Mutational trials of a nanobody designed against a YCII-related protein

The target was a YCII-related protein from Burkholderia, possibly a single domain of it, with this sequence: MQPVRAARTRDARRHIERPLCYKDWLTGARCAGDIQGPFMYVIDIHYNASLERIDDALERHRAYLQPLFDRGIFIAAGPKVPREGGVILAARIDRDELDAILETDPFVTEGLATYRVTEFRITRAAQGFNVPALP

The binder was a 120-residue nanobody, which began as: EVQLAESGGGLVEPGGSLRLSCAASGRVRRRLSMGWGRQAPGKQRELVATIFRRGITFYVDSVKGRFTISRDNAKNTVYLQMNSLKPEDTAVYYCNALNISEPGKFEGSWGQGTQVTVSS

Co-folded model of the target and the binder:
């Protein structure tokens, strides 16, 4: 779990922040009470096995990924270049929930890869990037 | 273990509204999300709206702005408010839950479905 800062995003124009919640307005942004902005995770996968063994498990790994993509938990995934592992972007769930999901990945249960997870807040994004919305 | 009971489907004219309800019962270690999928005749089932524990929501583009998912934690119930309904929204709507069943294992559950028909 990441610590939450109580940073006021507000510039000094007296625009009160409204703790109330951008969340219920659907524009989502600034919610009082914690560091605001959508959270995402970068899941850094490192292969501990030959690419042949990774390829043998790839179909099971993809089947594991699909329901998570369907629900919007996983946003994007792909192999690293060079192919020493992979990267998954994830959102919308708590870190302990993500950890539990990752333990079910065939790459993990079959001893083929290890994961490192970095959580970050999205404070800037290019136009057209589909940033996961806050409630 | 998790049992999902949908209600609220029916026949409605284009432009109309319906509100679906889904009551969840049964024991789970941890519920990750609840939501709604739909299956139109001759098509594959698609998830259309999801709500997560923190209240974060996710919608597919085809229903954004028209459908709203919400929940009542006291009743273990999620709702789908469907406004501005179109004939292409005609489908069986299924409640969905994604849960952690035991450490290192997650699974999804689907309800039995409720028919929504949008027709003049």
């Amino acid at each position: 779990m990441q610590p939450v800062r109580a940073a006021r995003t507000r510039d000094a124009r007296r625009h009160i922040e409204r703790p109330l919640c951008y969340k219920d307005w659907l524009t989502g942004a600034r919610c009082a009470g914690d560091i605001q902005g959508p959270f995402m995770y970068v899941i850094d996968i490192h292969y501990n096995a030959s690419l042949e063994r990774i390829d043998d498990a790839l179909e099971r790994h993809r089947a594991y990924l699909q329901p998570l993509f369907d629900r919007g938990i996983f946003i994007a995934a792909g192999p690293k270049v060079p192919r020493e592992g992979g990267v998954i972007l994830a959102a919308r769930i708590d870190r302990d929930e993500l950890d539990a999901i990752l333990e079910t990945d065939p790459f993990v249960t079959e001893g083929l890869a290890t994961y490192r997870v970095t959580e970050f807040r999205i404070t800037r994004a290019a136009q057209g990037f589909n940033v996961p919305a806050l409630p | 273990e998790v049992q999902l009971a949908e209600s609220g489907g029916g026949l409605v004219e284009p432009g109309g509204s319906l509100r679906l309800s889904c009551a969840a019962s049964g024991r789970v270690r941890r519920r990750l999300s609840m939501g709604w999928g739909r299956q139109a005749p001759g098509k594959q089932r698609e998830l259309v709206a999801t709500i997560f524990r923190r209240g974060i929501t996710f919608y597919v583009d085809s229903v954004k702005g028209r459908f709203t998912i919400s929940r009542d934690n006291a009743k273990n119930t999620v709702y789908l408010q469907m406004n501005s309904l179109k004939p292409e929204d005609t489908a069986v709507y299924y409640c969905n839950a994604l849960n952690i069943s035991e450490p290192g294992k997650f699974e999804g559950s689907w309800g039995q479905g409720t028919q929504v028909t949008v027709s003049s």

The site on the target combined helical residues, including Tyr64, Leu68, Arg71, Asp96, Glu97, Ile101 and Thr104, with the loop residues Gly72, Ile73, Arg92, Ile93 and Asp94. Numbering ran sequentially along each chain rather than by an antibody scheme. All structures and binding outcomes here were predicted by computer, not measured. Every mutation was made in the binder, and each trial was built on and compared with the current lead, initially the starting design.

Trial 1 changed isoleucine 56 to leucine in CDR2 and leucine 98 to arginine in CDR3. The original residues lay against the target's Arg92 and Arg71, respectively. The variant was predicted to bind more weakly and had no reliable placement on the target. An arginine beside Arg71 may have been repelled, although the two mutations could not be separated.

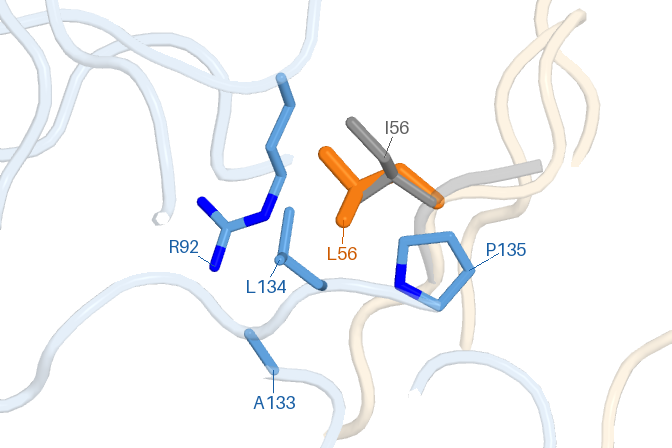
Isoleucine 56 to leucine is overlaid on the earlier pose near Arg92 and Leu134, with the old side chain gray, the new one orange and target residues blue. In every panel, a dashed line is a polar contact in that particular model; the text follows the consensus of the predictions, so the two can differ.

Trial 2 made two CDR3 mutations, leucine 98 to lysine and glycine 104 to valine. The leucine rested on the target's Arg71, while the glycine only grazed Glu103 and Thr104. Predicted affinity was lower, and the binding geometry was uncertain. A positive charge next to Arg71 was again a plausible cause, though the valine may have contributed.

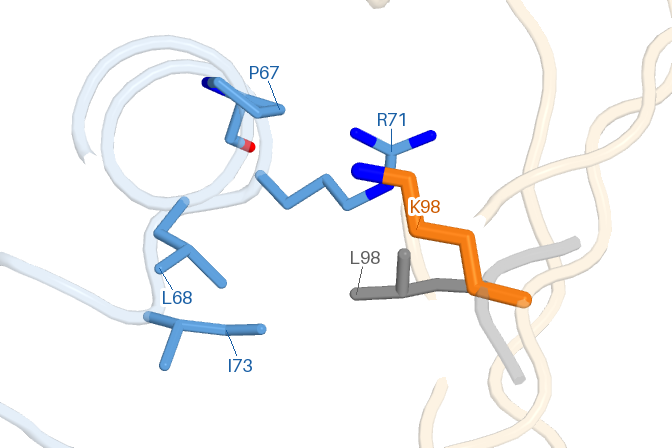
Leucine 98 to lysine is overlaid on the earlier pose beside the target's Leu68 and Arg71.

Trial 3 combined threonine 50 to tyrosine and isoleucine 56 to valine in CDR2 with isoleucine 100 to lysine in CDR3. Binder Ile56 contacted the target's Arg92, whereas Thr50 and Ile100 just brushed its Arg71 and Ala100, respectively. This was a poorer predicted binder, with no dependable pose. Crowding by the tyrosine or reduced nonpolar contact at the other positions could have been responsible.

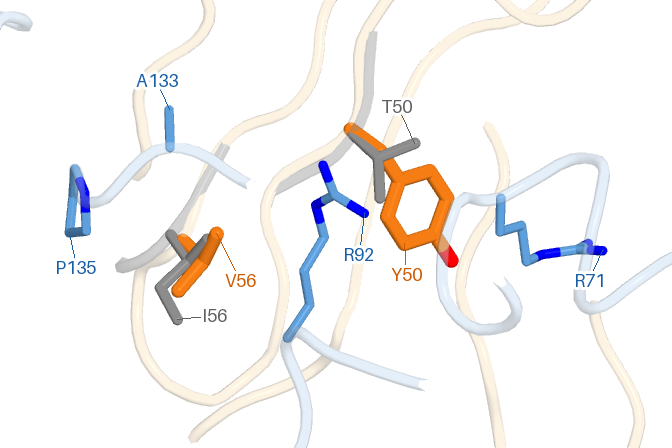
Isoleucine 56 to valine and threonine 50 to tyrosine are overlaid on the earlier pose near the target's Arg71 and Arg92.

Trial 4 introduced phenylalanine 52 to histidine in CDR2 and alanine 97 to proline in CDR3. The phenylalanine sat against the target's Ile73, Arg92 and Ile93, and the alanine scarcely reached Arg71. The modelled interaction got weaker, leaving the pose unresolved. A polar ring may have suited the two isoleucines poorly, or proline may have distorted the base of CDR3.

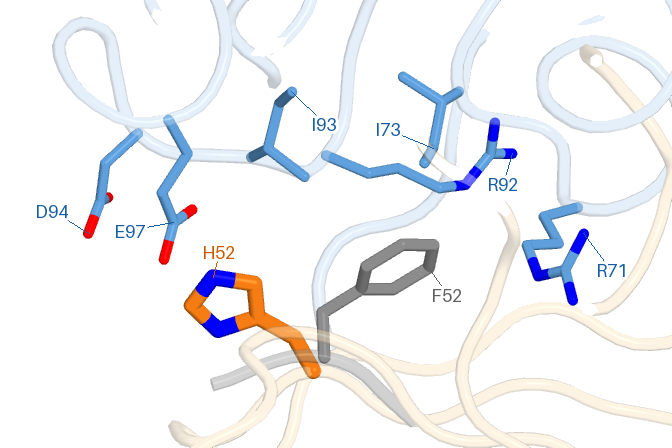
Phenylalanine 52 to histidine is overlaid on the earlier pose among the target's Ile73, Arg92 and Ile93.

Trial 5 changed only arginine 54 to tyrosine, at a CDR2 position that lay against the target's Asp94 and formed a salt bridge with it. Predicted affinity fell, and no trustworthy complex emerged. The bulky, rigid ring probably could not offer the aspartate a well-placed polar partner.

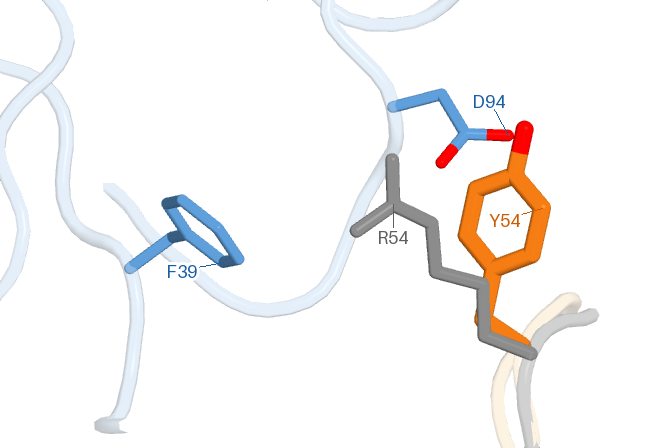
Arginine 54 to tyrosine is overlaid on the earlier pose near the target's Phe39 and Asp94.

Trial 6 paired isoleucine 100 to asparagine with glycine 104 to lysine. Both CDR3 residues made only marginal contact, the first with the target's Ala100 and the second with Glu103 and Thr104. The variant was predicted to bind more weakly and could not be placed with confidence. Such light contacts did not explain the result.

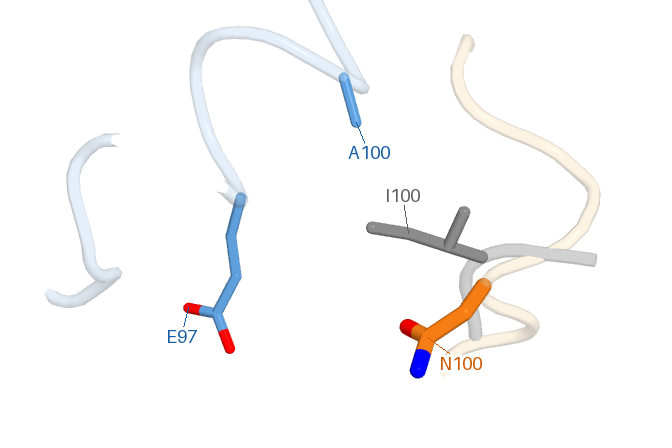
Isoleucine 100 to asparagine is overlaid on the earlier pose near the target's Glu97 and Ala100.

Trial 7 tested leucine 98 to valine alone, shortening the CDR3 side chain that rested on the target's Arg71. The result was a poorer predicted binder with an uncertain pose. Since valine added no charge, the position seemed to need leucine's reach and shape as well as its nonpolar character.

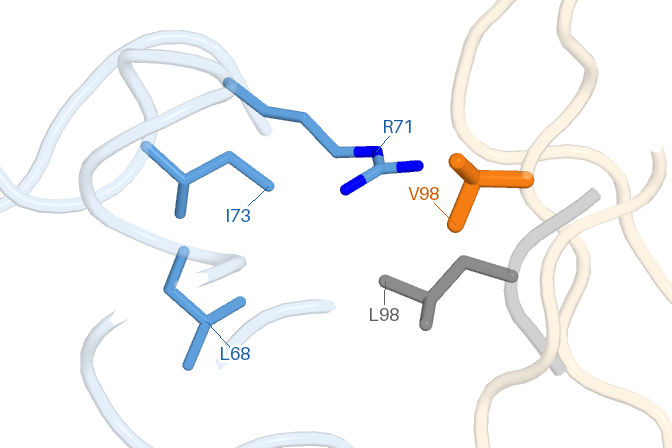
Leucine 98 to valine is shown with the target's Leu68, Arg71 and Ile73.

Trial 8 made two CDR2 mutations, arginine 53 to serine and phenylalanine 58 to asparagine. The arginine formed a salt bridge with the target's Glu97, and the phenylalanine covered Arg71, Gly72 and Arg92. The variant was predicted to bind more tightly and became the current lead. Binder Ser53 hydrogen-bonded to Glu97, while Asn58 hydrogen-bonded to the Arg71 backbone and to Arg92, against which it also packed. Binder Phe106 lost contact with the target's Ile101. Compact hydrogen-bonding groups apparently suited this polar surface, though neither mutation could be credited alone.

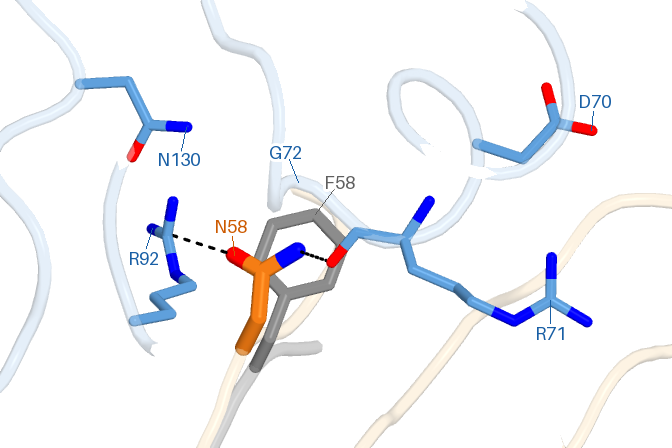
Phenylalanine 58 to asparagine is shown with the target's Arg71, Gly72 and Arg92.

Trial 9 changed serine 53 to aspartate, isoleucine 56 to leucine and asparagine 58 to leucine. Binder Ser53 and Asn58 held the hydrogen bonds just described, and Ile56 now touched the target's Phe39, Arg92 and Leu134. Predicted affinity was much lower, with no credible pose. Aspartate would have faced the like charge of Glu97, and a leucine side chain at 58 could not hydrogen-bond, so either may have been costly.

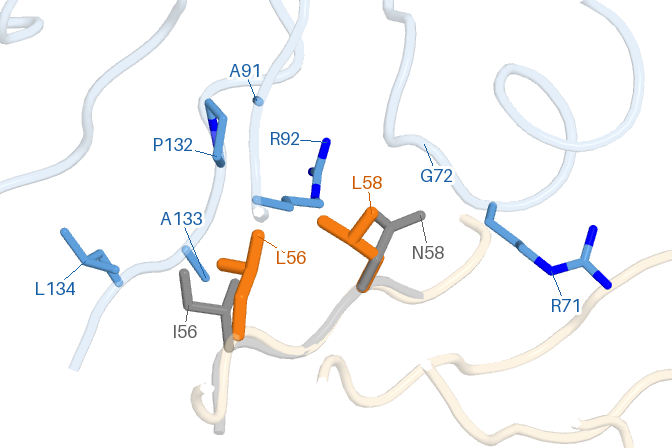
Isoleucine 56 to leucine and asparagine 58 to leucine are overlaid on the earlier pose near the target's Arg71, Arg92 and Leu134.

Trial 10 changed phenylalanine 106 to tyrosine in CDR3, where the ring nestled against the target's Tyr64, Pro67, Leu68 and Thr104. The modelled interaction got weaker, and its geometry was unreliable. The only addition was a hydroxyl group, which suggested that this largely hydrophobic patch had no room or bonding partner for it.

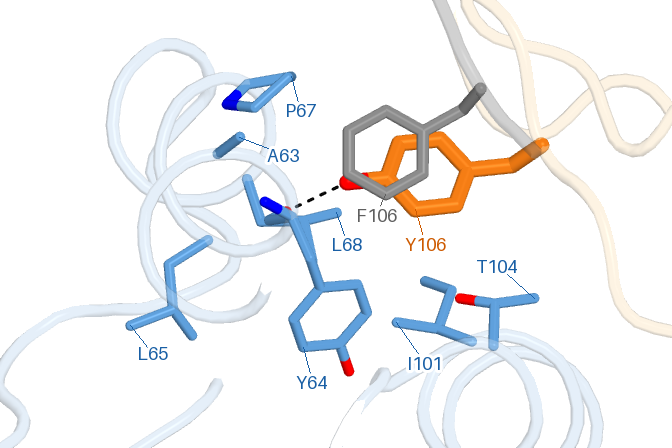
Phenylalanine 106 to tyrosine is shown with the target's Tyr64, Pro67, Leu68 and Thr104.

Trial 11 combined isoleucine 56 to phenylalanine, asparagine 96 to phenylalanine and phenylalanine 106 to threonine. Binder Ile56 lay against the target's Phe39, Arg92 and Leu134, Asn96 in CDR3 hydrogen-bonded to Arg71, and Phe106 occupied the patch around Tyr64. This was a far poorer predicted binder, lacking a settled pose. Possible causes included crowding by the new rings, loss of the bond to Arg71 and a small polar residue on the hydrophobic patch.

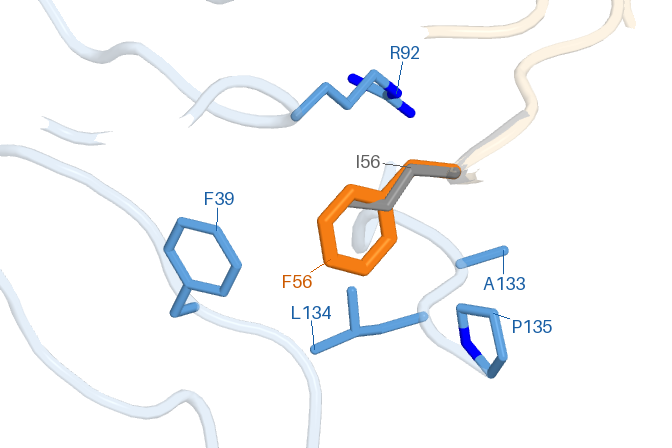
Isoleucine 56 to phenylalanine is overlaid on the earlier pose near the target's Phe39, Arg92 and Leu134.

Trial 12 changed lysine 105 to arginine, at a CDR3 position that only skimmed the target's Thr104. Predicted affinity was higher, and the mutation was carried into the current lead. The arginine kept the positive charge and made equally slight contact with Thr104, so the contacts did not account for the gain.

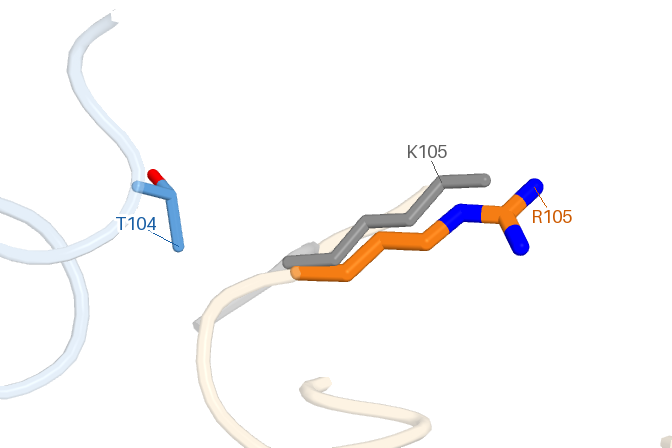
Lysine 105 to arginine is shown near the target's Thr104, with the old binder overlaid on the new pose.

Trial 13 paired arginine 54 to asparagine with asparagine 58 to valine. The arginine touched the target's Tyr22 and Ile35 besides its salt bridge with Asp94, and Asn58 hydrogen-bonded to the Arg71 backbone and Arg92. The variant was predicted to bind much more weakly, and its placement was unclear. As in trial 9, a side chain unable to hydrogen-bond occupied position 58, a likely liability, though the change at 54 confounded that reading.

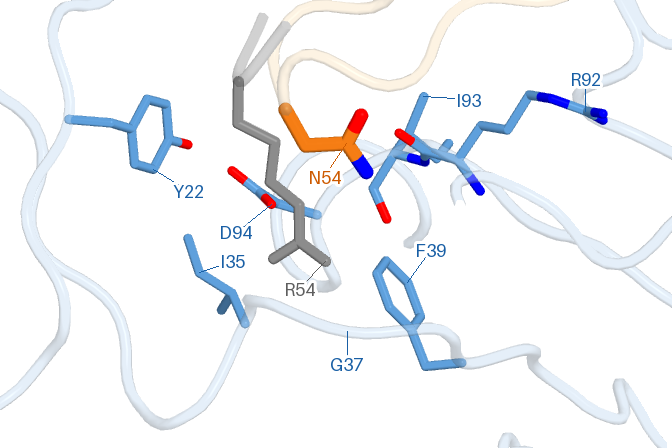
Arginine 54 to asparagine is overlaid on the earlier pose near the target's Tyr22, Ile35 and Asp94.

Trial 14 combined leucine 32 to isoleucine in CDR1, arginine 54 to asparagine and phenylalanine 106 to leucine. Binder Leu32 contacted the target's Glu97 and Ile101, Arg54 was paired with Asp94, and Phe106 rested on Tyr64, Pro67, Leu68 and Thr104. The modelled interaction got stronger, and all three mutations entered the current lead.

Binder Asn54 packed against Asp94 and hydrogen-bonded to both it and the Arg92 backbone. Ile32 retained only the Ile101 contact, and Leu106 kept all of its predecessor's partners except Pro67. Elsewhere, binder Arg30 gained contact with the target's Ala100, and binder Ile100 with Thr104. No mutation was isolated, but hydrogen bonds seemed able to replace the salt bridge at 54, which pointed to valine 58 as the likelier problem in trial 13.

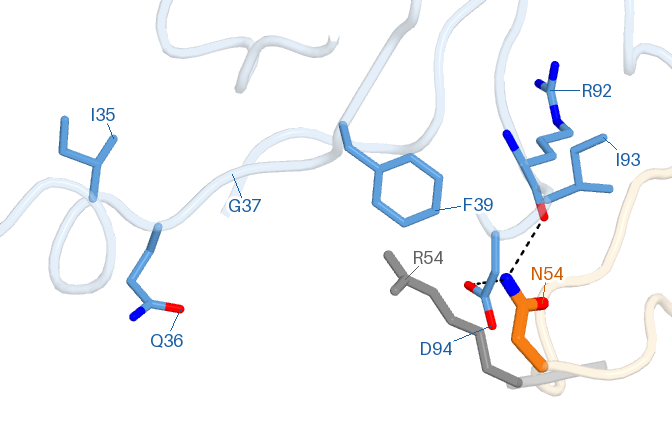
Arginine 54 to asparagine is shown with the target's Arg92, Ile93 and Asp94.

Trial 15 changed phenylalanine 52 to leucine, replacing a ring that now contacted the target's Arg71, Ile73, Arg92 and Ile93. Predicted affinity was about the same, and the current lead was retained. The leucine reached only Ile73 and Arg92. Binder Ser33 gained a hydrogen bond to Arg71, Ile56 met Pro135 and Leu98 met Pro67, while Leu47 lost Asp70 and Asn54 lost Asp94. These shifts may have balanced, suggesting that position 52 did not require an aromatic ring.

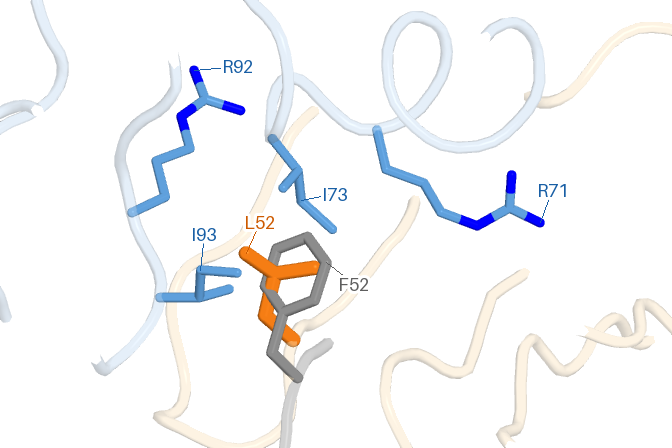
Phenylalanine 52 to leucine is shown with the target's Arg71, Ile73, Arg92 and Ile93.

Trial 16 made two CDR3 mutations, glycine 104 to asparagine and glycine 108 to aspartate. The first glycine grazed the target's Glu103, Thr104 and Thr109, and the second had no consistent partner. The modelled interaction was essentially unchanged, so neither mutation was kept. Binder Asn104 hydrogen-bonded to the Glu103 backbone, and Asp108 touched Pro67 and formed a salt bridge with Arg71. However, binder Thr50 lost its packing against Arg71 and Leu106 its contact with Thr104, perhaps offsetting the new bonds.

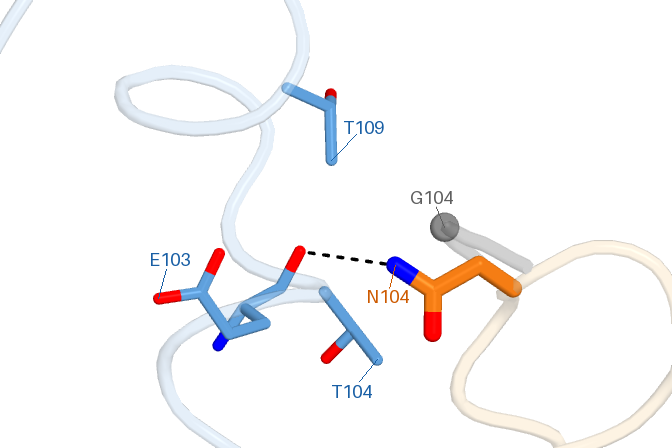
Glycine 104 to asparagine is shown with the target's Glu103, Thr104 and Thr109.

The best design overall came from trial 14 and carried Ile32, Ser53, Asn54, Asn58, Arg105 and Leu106. It was predicted to bind far more tightly than the starting design, although its modelled interface was only moderately confident. Its sequence was: EVQLAESGGGLVEPGGSLRLSCAASGRVRRRISMGWGRQAPGKQRELVATIFSNGITNYVDSVKGRFTISRDNAKNTVYLQMNSLKPEDTAVYYCNALNISEPGRLEGSWGQGTQVTVSS

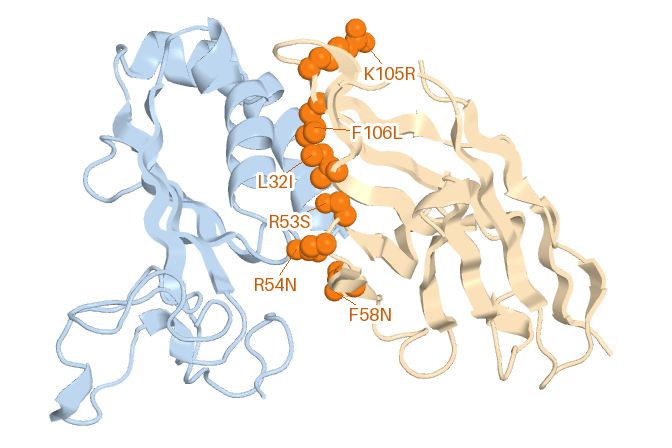
The final complex is shown with the target pale blue, the binder pale orange and side chains that differ from the start as orange spheres.

Taken together, the predictions favored compact hydrogen-bonding side chains in CDR2: Ser53 facing the target's Glu97, Asn54 facing Asp94 and the Arg92 backbone, and Asn58 between Arg71 and Arg92. Each arrived alongside other mutations, so their individual worth remained uncertain. The target's Arg71 was a hub, met by binder Leu47, Thr50, Phe52, Asn96 and Leu98, while binder Arg30 kept its salt bridge with Asp96. Nonpolar side chains were favored at binder position 106 against Tyr64 and Leu68, at 52 against Ile73 (phenylalanine or leucine), at 32 against Ile101 and at 56 against Arg92. Arginine was preferred to lysine at 105 for no evident reason.

The predictions argued most directly against tyrosine at 54 or 106 and valine at 98. Less certainly, they disfavored like charges facing the target's Arg71 or Glu97, and aliphatic replacements for the binder's Asn58. Added polar contacts did not always raise predicted affinity, and appeared to offer little when existing packing was lost with them.